Interviewer: The target is a DUF2294 family protein from Bacillota: MGTVLQGAVTRMLRELYGKGPERVDCEALQQTVIITCRGILTPVERSLIEGPGGKLTVATIRDAVRIRENELLKEYLEQNDLKLKGIFRSVGDNPDETRYILALE

The starting design is a 93-residue minibinder: MIERLEEVIKWLQKDAERSIEEQKELKEIDKVIDKQIEKVKKKEGYEEILKNLEKKKKKNKETIKHLKNAEKNLNRGEKHLKERLEELKKKEN

Computed backbone of the complex, before any changes:
Amino acid sequence: MGTVLQGAVTRMLRELYGKGPERVDCEALQQTVIITCRGILTPVERSLIEGPGGKLTVATIRDAVRIRENELLKEYLEQNDLKLKGIFRSVGDNPDETRYILALE
Amino acid sequence: MIERLEEVIKWLQKDAERSIEEQKELKEIDKVIDKQIEKVKKKEGYEEILKNLEKKKKKNKETIKHLKNAEKNLNRGEKHLKERLEELKKKEN
């Protein structure tokens, strides 16, 4: 299960942003799974972070794509007989990290 | 498991609070942009500057919209996890 979920998130991020995370960790709490992605920033985003308002700019770019993230991840997991009830994204203080809280059926 | 879910709920709450604070900051910036537009609107020869200010205002409004959508997703996640937490607490009692 963990390998499938990590692979799906990695594939989704690579498809949408052109780059997968440098590290992915998976923690399953029964039907709630936390996928922590580290090293997610593309080279362009890394440069933007250094500028004024850069964290907000990158966060906005990522949020604008969030619905498509959800669609792709649902599709990839259904190919492995996993059905999502919900996806909740947590960014926190580090713009180079994202956590996906997956509610599975 | 209960303690870990409570920690994850706190992540979502903190993220939502940050989104709310960022929205407040951008709304203040929107007011500043409005004042700049009013100053420039009256001046002949400032049409390109006015166009750029209106573009900046539109981008600022779009950013606020995205932050609000993110806040809504975080609130949904918090509600979901709290319901899950209550189910687990019932099983322990």

Where do they meet?

Designer: The binder's two helices lie across target strands bearing Leu29, Phe88 and Ile101, a loop from Val91 to Asp93, and a helical stretch from Leu56 to Arg66. Every structure and outcome here is a computed prediction, untested by experiment. Each design is compared with the baseline, the best one so far.

Interviewer: What do the binder replacements R4G, R18H and N73G do?

Designer: That design scores far below the baseline. Originally, Arg4 and Arg18 form salt bridges with target Glu27 and Asp93, while Asn73 hydrogen-bonds to the target backbone at Ile87 and Arg89. The variant has no reliable predicted placement, and no single replacement can be blamed.

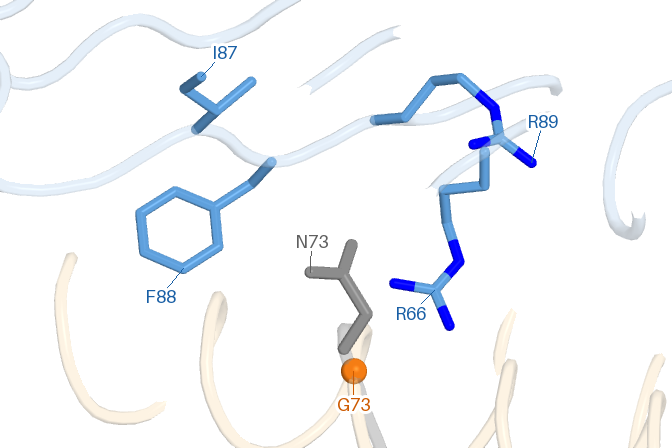
N73G beside target Arg66, Ile87, Phe88 and Arg89, with old side chains gray, new ones orange and target residues blue. These views use one predicted model apiece and draw its polar contacts as dashes; the description keeps to bonds found in a majority of the models.

Interviewer: How about N73S with R76P?

Designer: The pair scores below the baseline. Ser73 loses asparagine's hydrogen bonds to the target backbone, probably because it is too short. Position 76 only grazes target Phe88 either way, though proline may disturb the second helix.

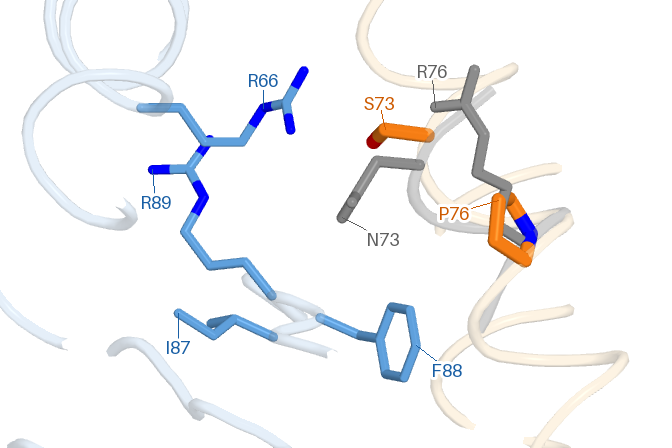
N73S and R76P near target Arg66, Ile87, Phe88 and Arg89.

Interviewer: And T63Q with R84I?

Designer: It scores below the baseline. Binder position 63 shifts its contact from target Leu56 to Thr60. Further along the second helix, Arg84's hydrogen bond to target Gln30 disappears, since isoleucine's side chain cannot make one. Either change could matter.

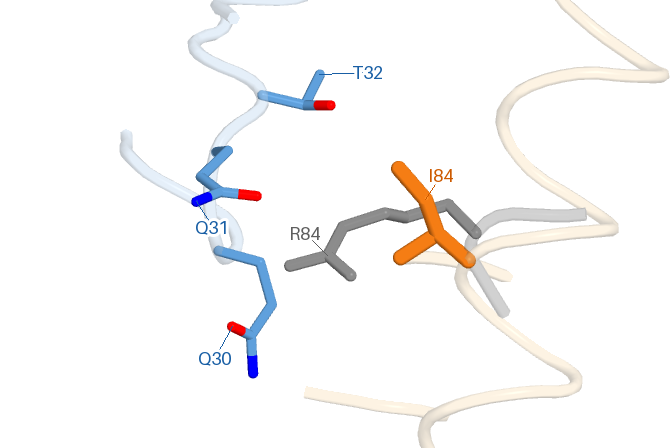
R84I with target Gln30, Gln31 and Thr32.

Interviewer: What happens with L74W and G77W?

Designer: The score falls far below the baseline. Both tryptophans reach target Phe88 from positions that previously made little contact, but binder Thr63 and His66 lose contacts with the target helix. Added bulk may lever that end away.

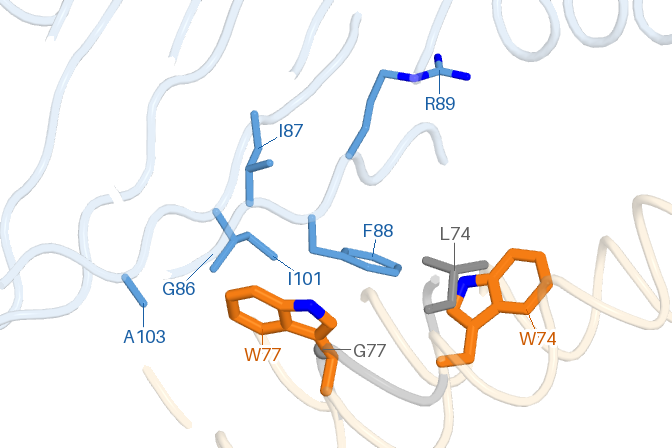
G77W and L74W against target Gly86 through Arg89, Ile101 and Ala103.

Interviewer: What about M1I and L5R?

Designer: Together they score far below the baseline. Met1 rests against target Leu29 and Gln30, whereas Ile1 just brushes Leu29. Arg5 adds hydrogen bonds to target Thr32 and the Leu29 backbone, but binder Asn73 loses its bond to target Arg89. New bonds apparently need not repay losses elsewhere.

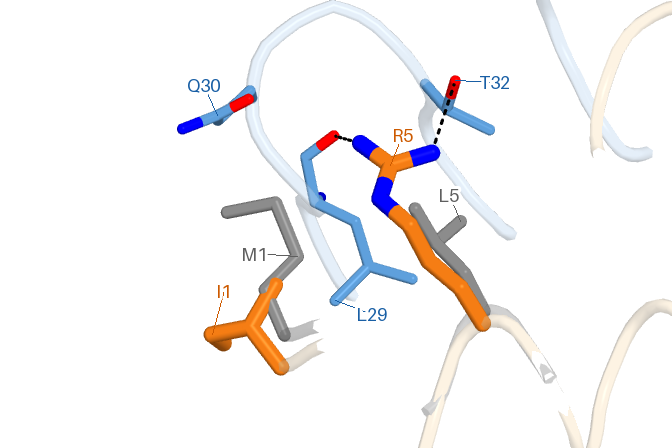
L5R and M1I beside target Leu29, Gln30 and Thr32.

Interviewer: How do R76E and H80Y fare?

Designer: This design scores above the baseline, so both replacements carry forward. Tyr80 keeps histidine's contacts with target Phe88 and Ala103 and adds a hydrogen bond to Thr32. A ring tipped with a hydroxyl seems suited to this nonpolar patch with its polar edge. Position 76 still only skims target Phe88, though its contribution is not separated out.

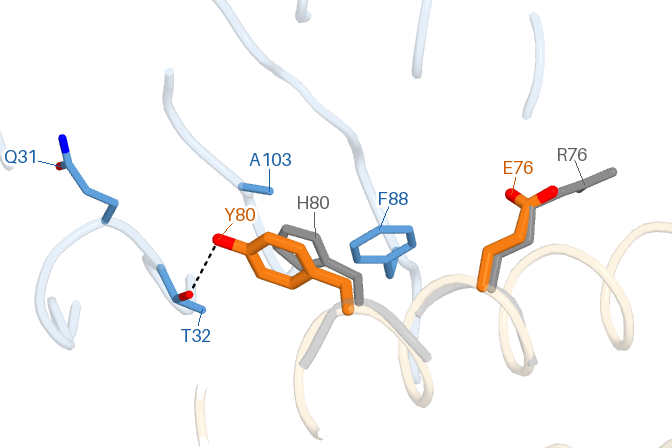
H80Y and R76E with target Gln31, Thr32, Phe88 and Ala103.

Interviewer: What comes of L5W, L81F and R84K?

Designer: They score below the new baseline. Both rings settle against target Thr32, and Phe81 also meets target Phe88 and Ile101, while Lys84 makes no lasting contact. Binder Val8 and Leu12 lose touch with Ile101, suggesting that the larger residues displace existing packing.

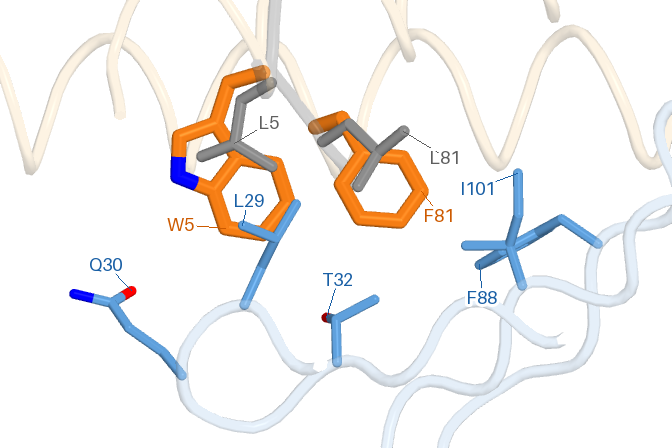
L81F and L5W among target Leu29, Gln30, Thr32, Phe88 and Ile101.

Interviewer: And D15M, E22W and Y80I?

Designer: That combination scores far below the baseline. Beforehand, Asp15 hydrogen-bonds to target Ser90, Val91 and Gly92, Glu22 touches target Leu56, and Tyr80 bonds to target Thr32. Methionine and isoleucine cannot reproduce those bonds, but the variant's placement is too uncertain to describe new contacts.

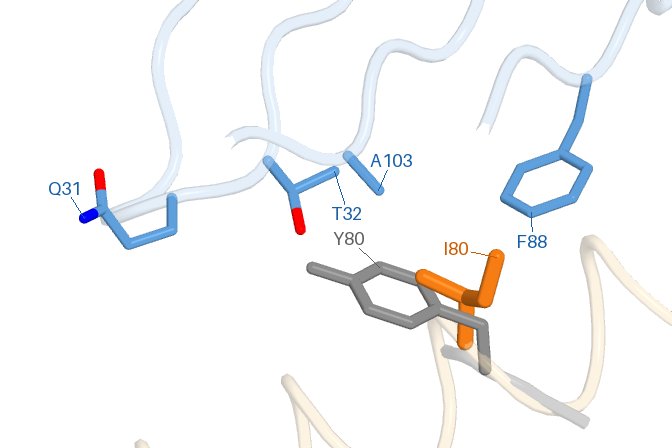
Y80I laid onto the earlier design's pose, near target Gln31, Thr32, Phe88 and Ala103.

Interviewer: What about W11E, I64K and L88A?

Designer: The score is about level with the baseline. On the first helix, Trp11's packing against target Arg99 becomes a salt bridge from Glu11. Binder Lys64 and Ala88 have no persistent target contact. The baseline stays.

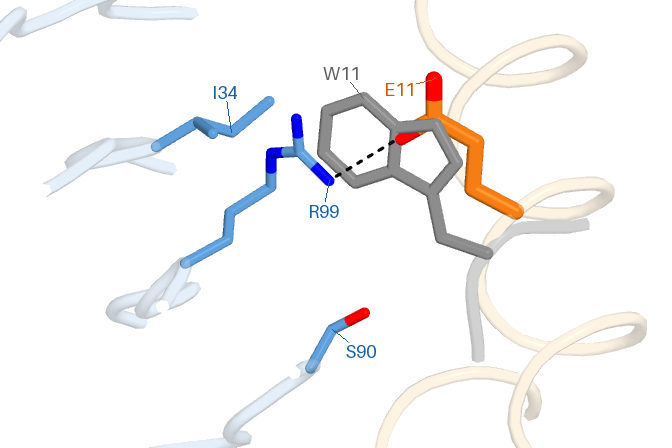
W11E beside target Ile34, Ser90 and Arg99.

Interviewer: How does the design with R4Y, L5I and E76R do?

Designer: It scores far below the baseline. Tyr4 still touches target Glu27 but lacks the charge for arginine's salt bridge, a plausible cost. Ile5 stays against target Leu29 and Arg76 leans on target Phe88, while binder Asn69 and Asn73 lose contacts with target Arg66.

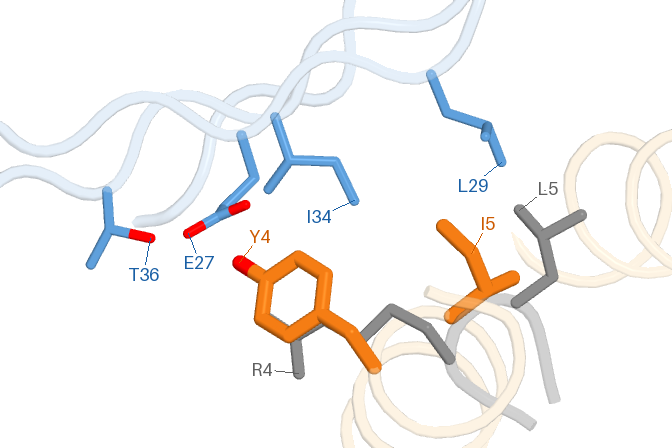
R4Y and L5I near target Glu27, Leu29, Ile34 and Thr36.

Interviewer: And W11E paired with Y80K?

Designer: Its score lands far below the baseline. Glu11 again pairs with target Arg99, while Lys80 keeps target Phe88 but loses Thr32 and Ala103. Since W11E is tolerated in another combination, the likelier cause is exchanging a ring for a charge on a largely nonpolar patch.

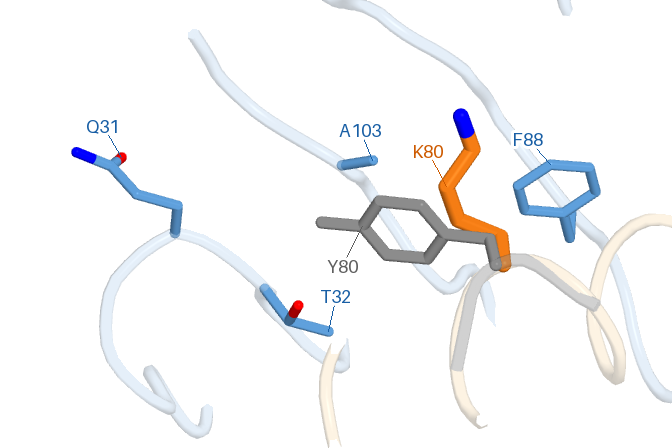
Y80K with target Gln31, Thr32, Phe88 and Ala103.

Interviewer: What do D15V and T63N give?

Designer: A design that scores far below the baseline. Valine cannot make Asp15's hydrogen bonds to the target loop, and Asn63 replaces a threonine touching target Thr60. No dependable arrangement emerges, as with D15M, which points toward Asp15 without isolating it.

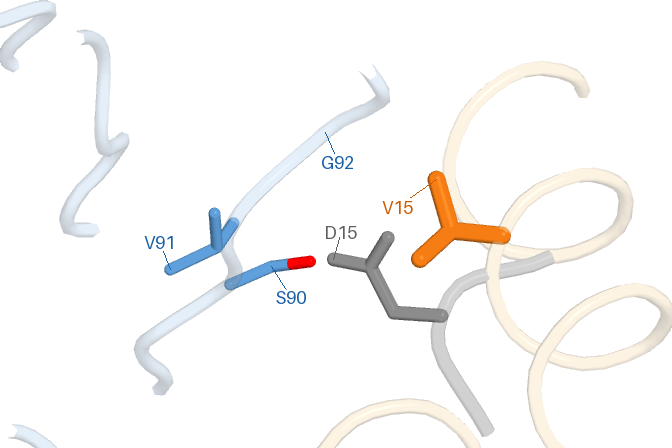
D15V beside target Ser90, Val91 and Gly92.

Interviewer: How about L5F, L12S and K14R?

Designer: These score far below the baseline. Phe5 moves from target Leu29 to Thr32 and Ile34, and the small, polar Ser12 gives up leucine's contact with target Ile101. Arg14 preserves the salt bridge to target Asp93, so altered nonpolar packing is the more plausible cause.

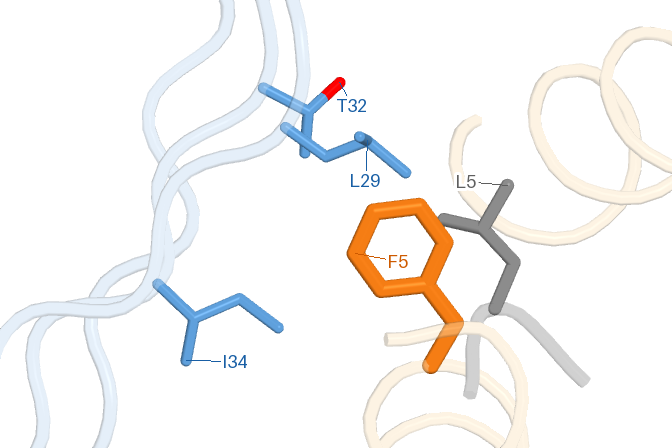
L5F among target Leu29, Thr32 and Ile34.

Interviewer: And L12K with L88M?

Designer: The result scores far below the baseline. Lys12 retains target Ile101 and bonds to the backbone of target Phe88 and Arg89, while Met88 meets target Gln30. However, binder Lys14 loses its salt bridge. Burying Lys12's charge may also cost more than its bonds return.

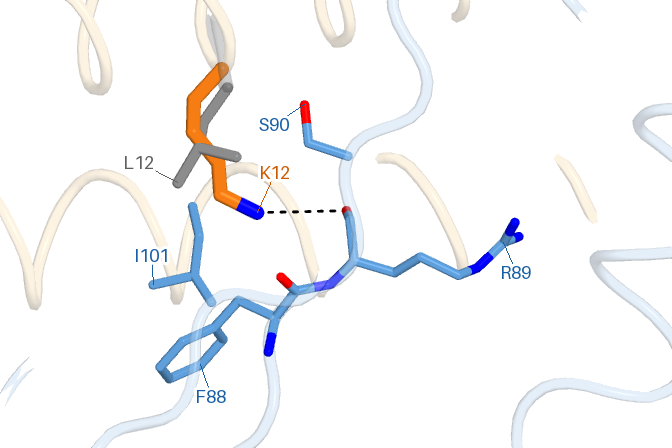
L12K with target Phe88, Arg89, Ser90 and Ile101.

Interviewer: What happens with W11E, S19K and E22Q?

Designer: They score above the baseline, and all three carry forward. Ser19 has no stable target contact, but the longer, positive Lys19 forms a salt bridge with target Asp63. Glu11 pairs with target Arg99, and Gln22 stays against target Leu56. Better charge matching may outweigh losses such as Asp15's bond to target Ser90, though the credit belongs to the set.

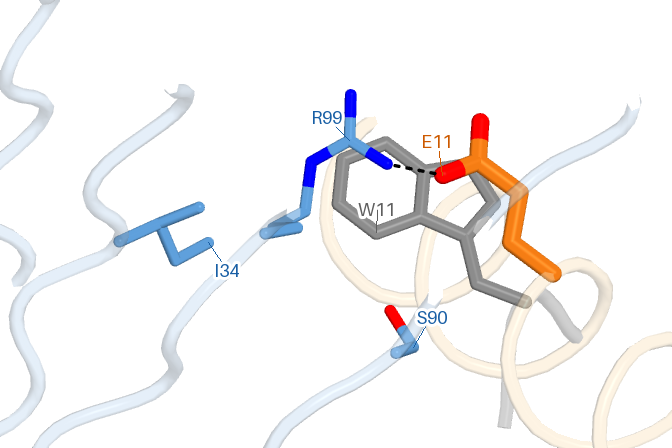
W11E near target Ile34, Ser90 and Arg99.

Interviewer: What about L26V, L74F and Y80V?

Designer: That design scores below the updated baseline. Tyr80 reaches target Thr32, Phe88, Ile101 and Ala103, whereas the smaller valine keeps only Phe88, a likely cost. Phe74 shifts from target Ser90 to Arg89 and Val91, and binder position 26 remains marginal.

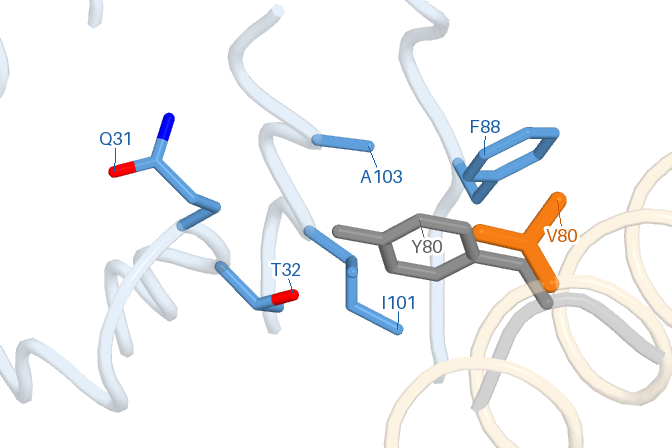
Y80V with target Gln31, Thr32, Phe88, Ile101 and Ala103.

Interviewer: How do N69A and K91R compare?

Designer: They score about the same as the baseline and are not kept. Binder position 69 bonds to target Arg66 through its own backbone, so alanine preserves the link. Arg91 gains a hydrogen bond to target Gln30 without evident benefit.

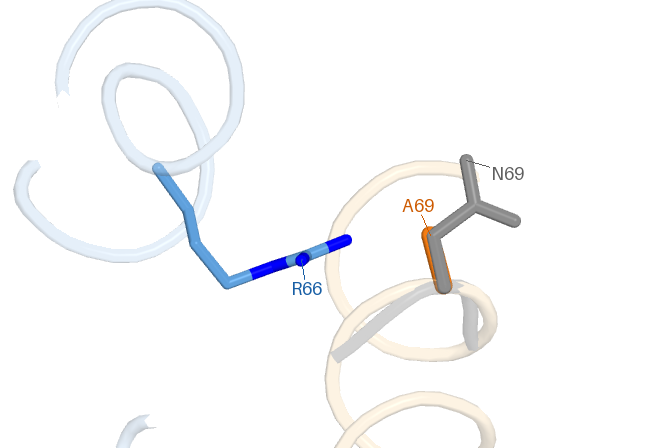
N69A beside target Arg66.

Interviewer: And H66F with K72E?

Designer: The score is essentially unchanged, so the baseline stands. Phe66 lies against target Ala64 just as histidine does, and binder position 72 makes no sustained contact with either charge.

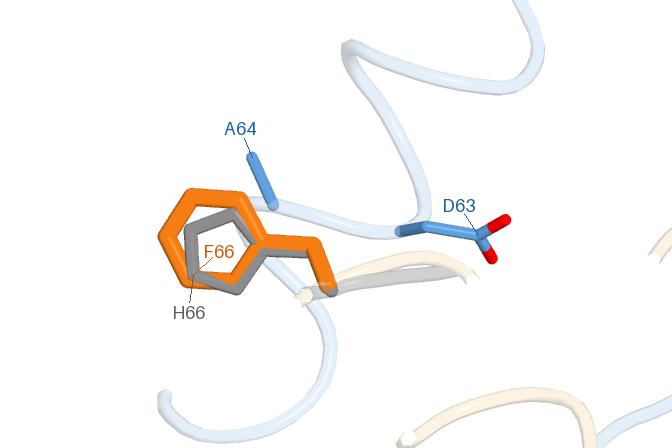
H66F next to target Asp63 and Ala64.

Interviewer: Which design is best overall?

Designer: The one carrying W11E, S19K, E22Q, R76E and H80Y, which scores far above the start and has a confidently predicted interface: MIERLEEVIKELQKDAERKIEQQKELKEIDKVIDKQIEKVKKKEGYEEILKNLEKKKKKNKETIKHLKNAEKNLNEGEKYLKERLEELKKKEN

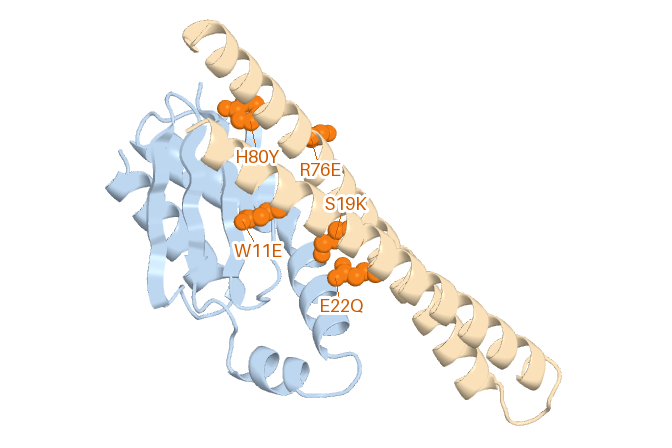
The final complex, with the target pale blue, the binder pale orange and side chains that differ from the start as orange spheres.

Interviewer: What does this target want from a binder?

Designer: The replacements come in groups, so individual preferences are inferences. On the binder's second helix, the predictions favor Tyr80, whose ring covers target Phe88 and whose hydroxyl reaches Thr32, and Asn73, whose amide bonds to the target backbone. On the first, they favor Asp15 against the target loop and leucines at 5 and 12 against target Leu29 and Ile101.

Around these, they favor complementary charges: binder Arg4, Glu11, Arg18 and Lys19 facing target Glu27, Arg99, Asp93 and Asp63, respectively. Binder positions 66, 69 and 72 appear more tolerant. The predictions disfavor paired tryptophans at 74 and 77, positive charges at 5, 12 or 80, and nonpolar residues at 15. Extra contacts seem to help little when they displace the ones already there.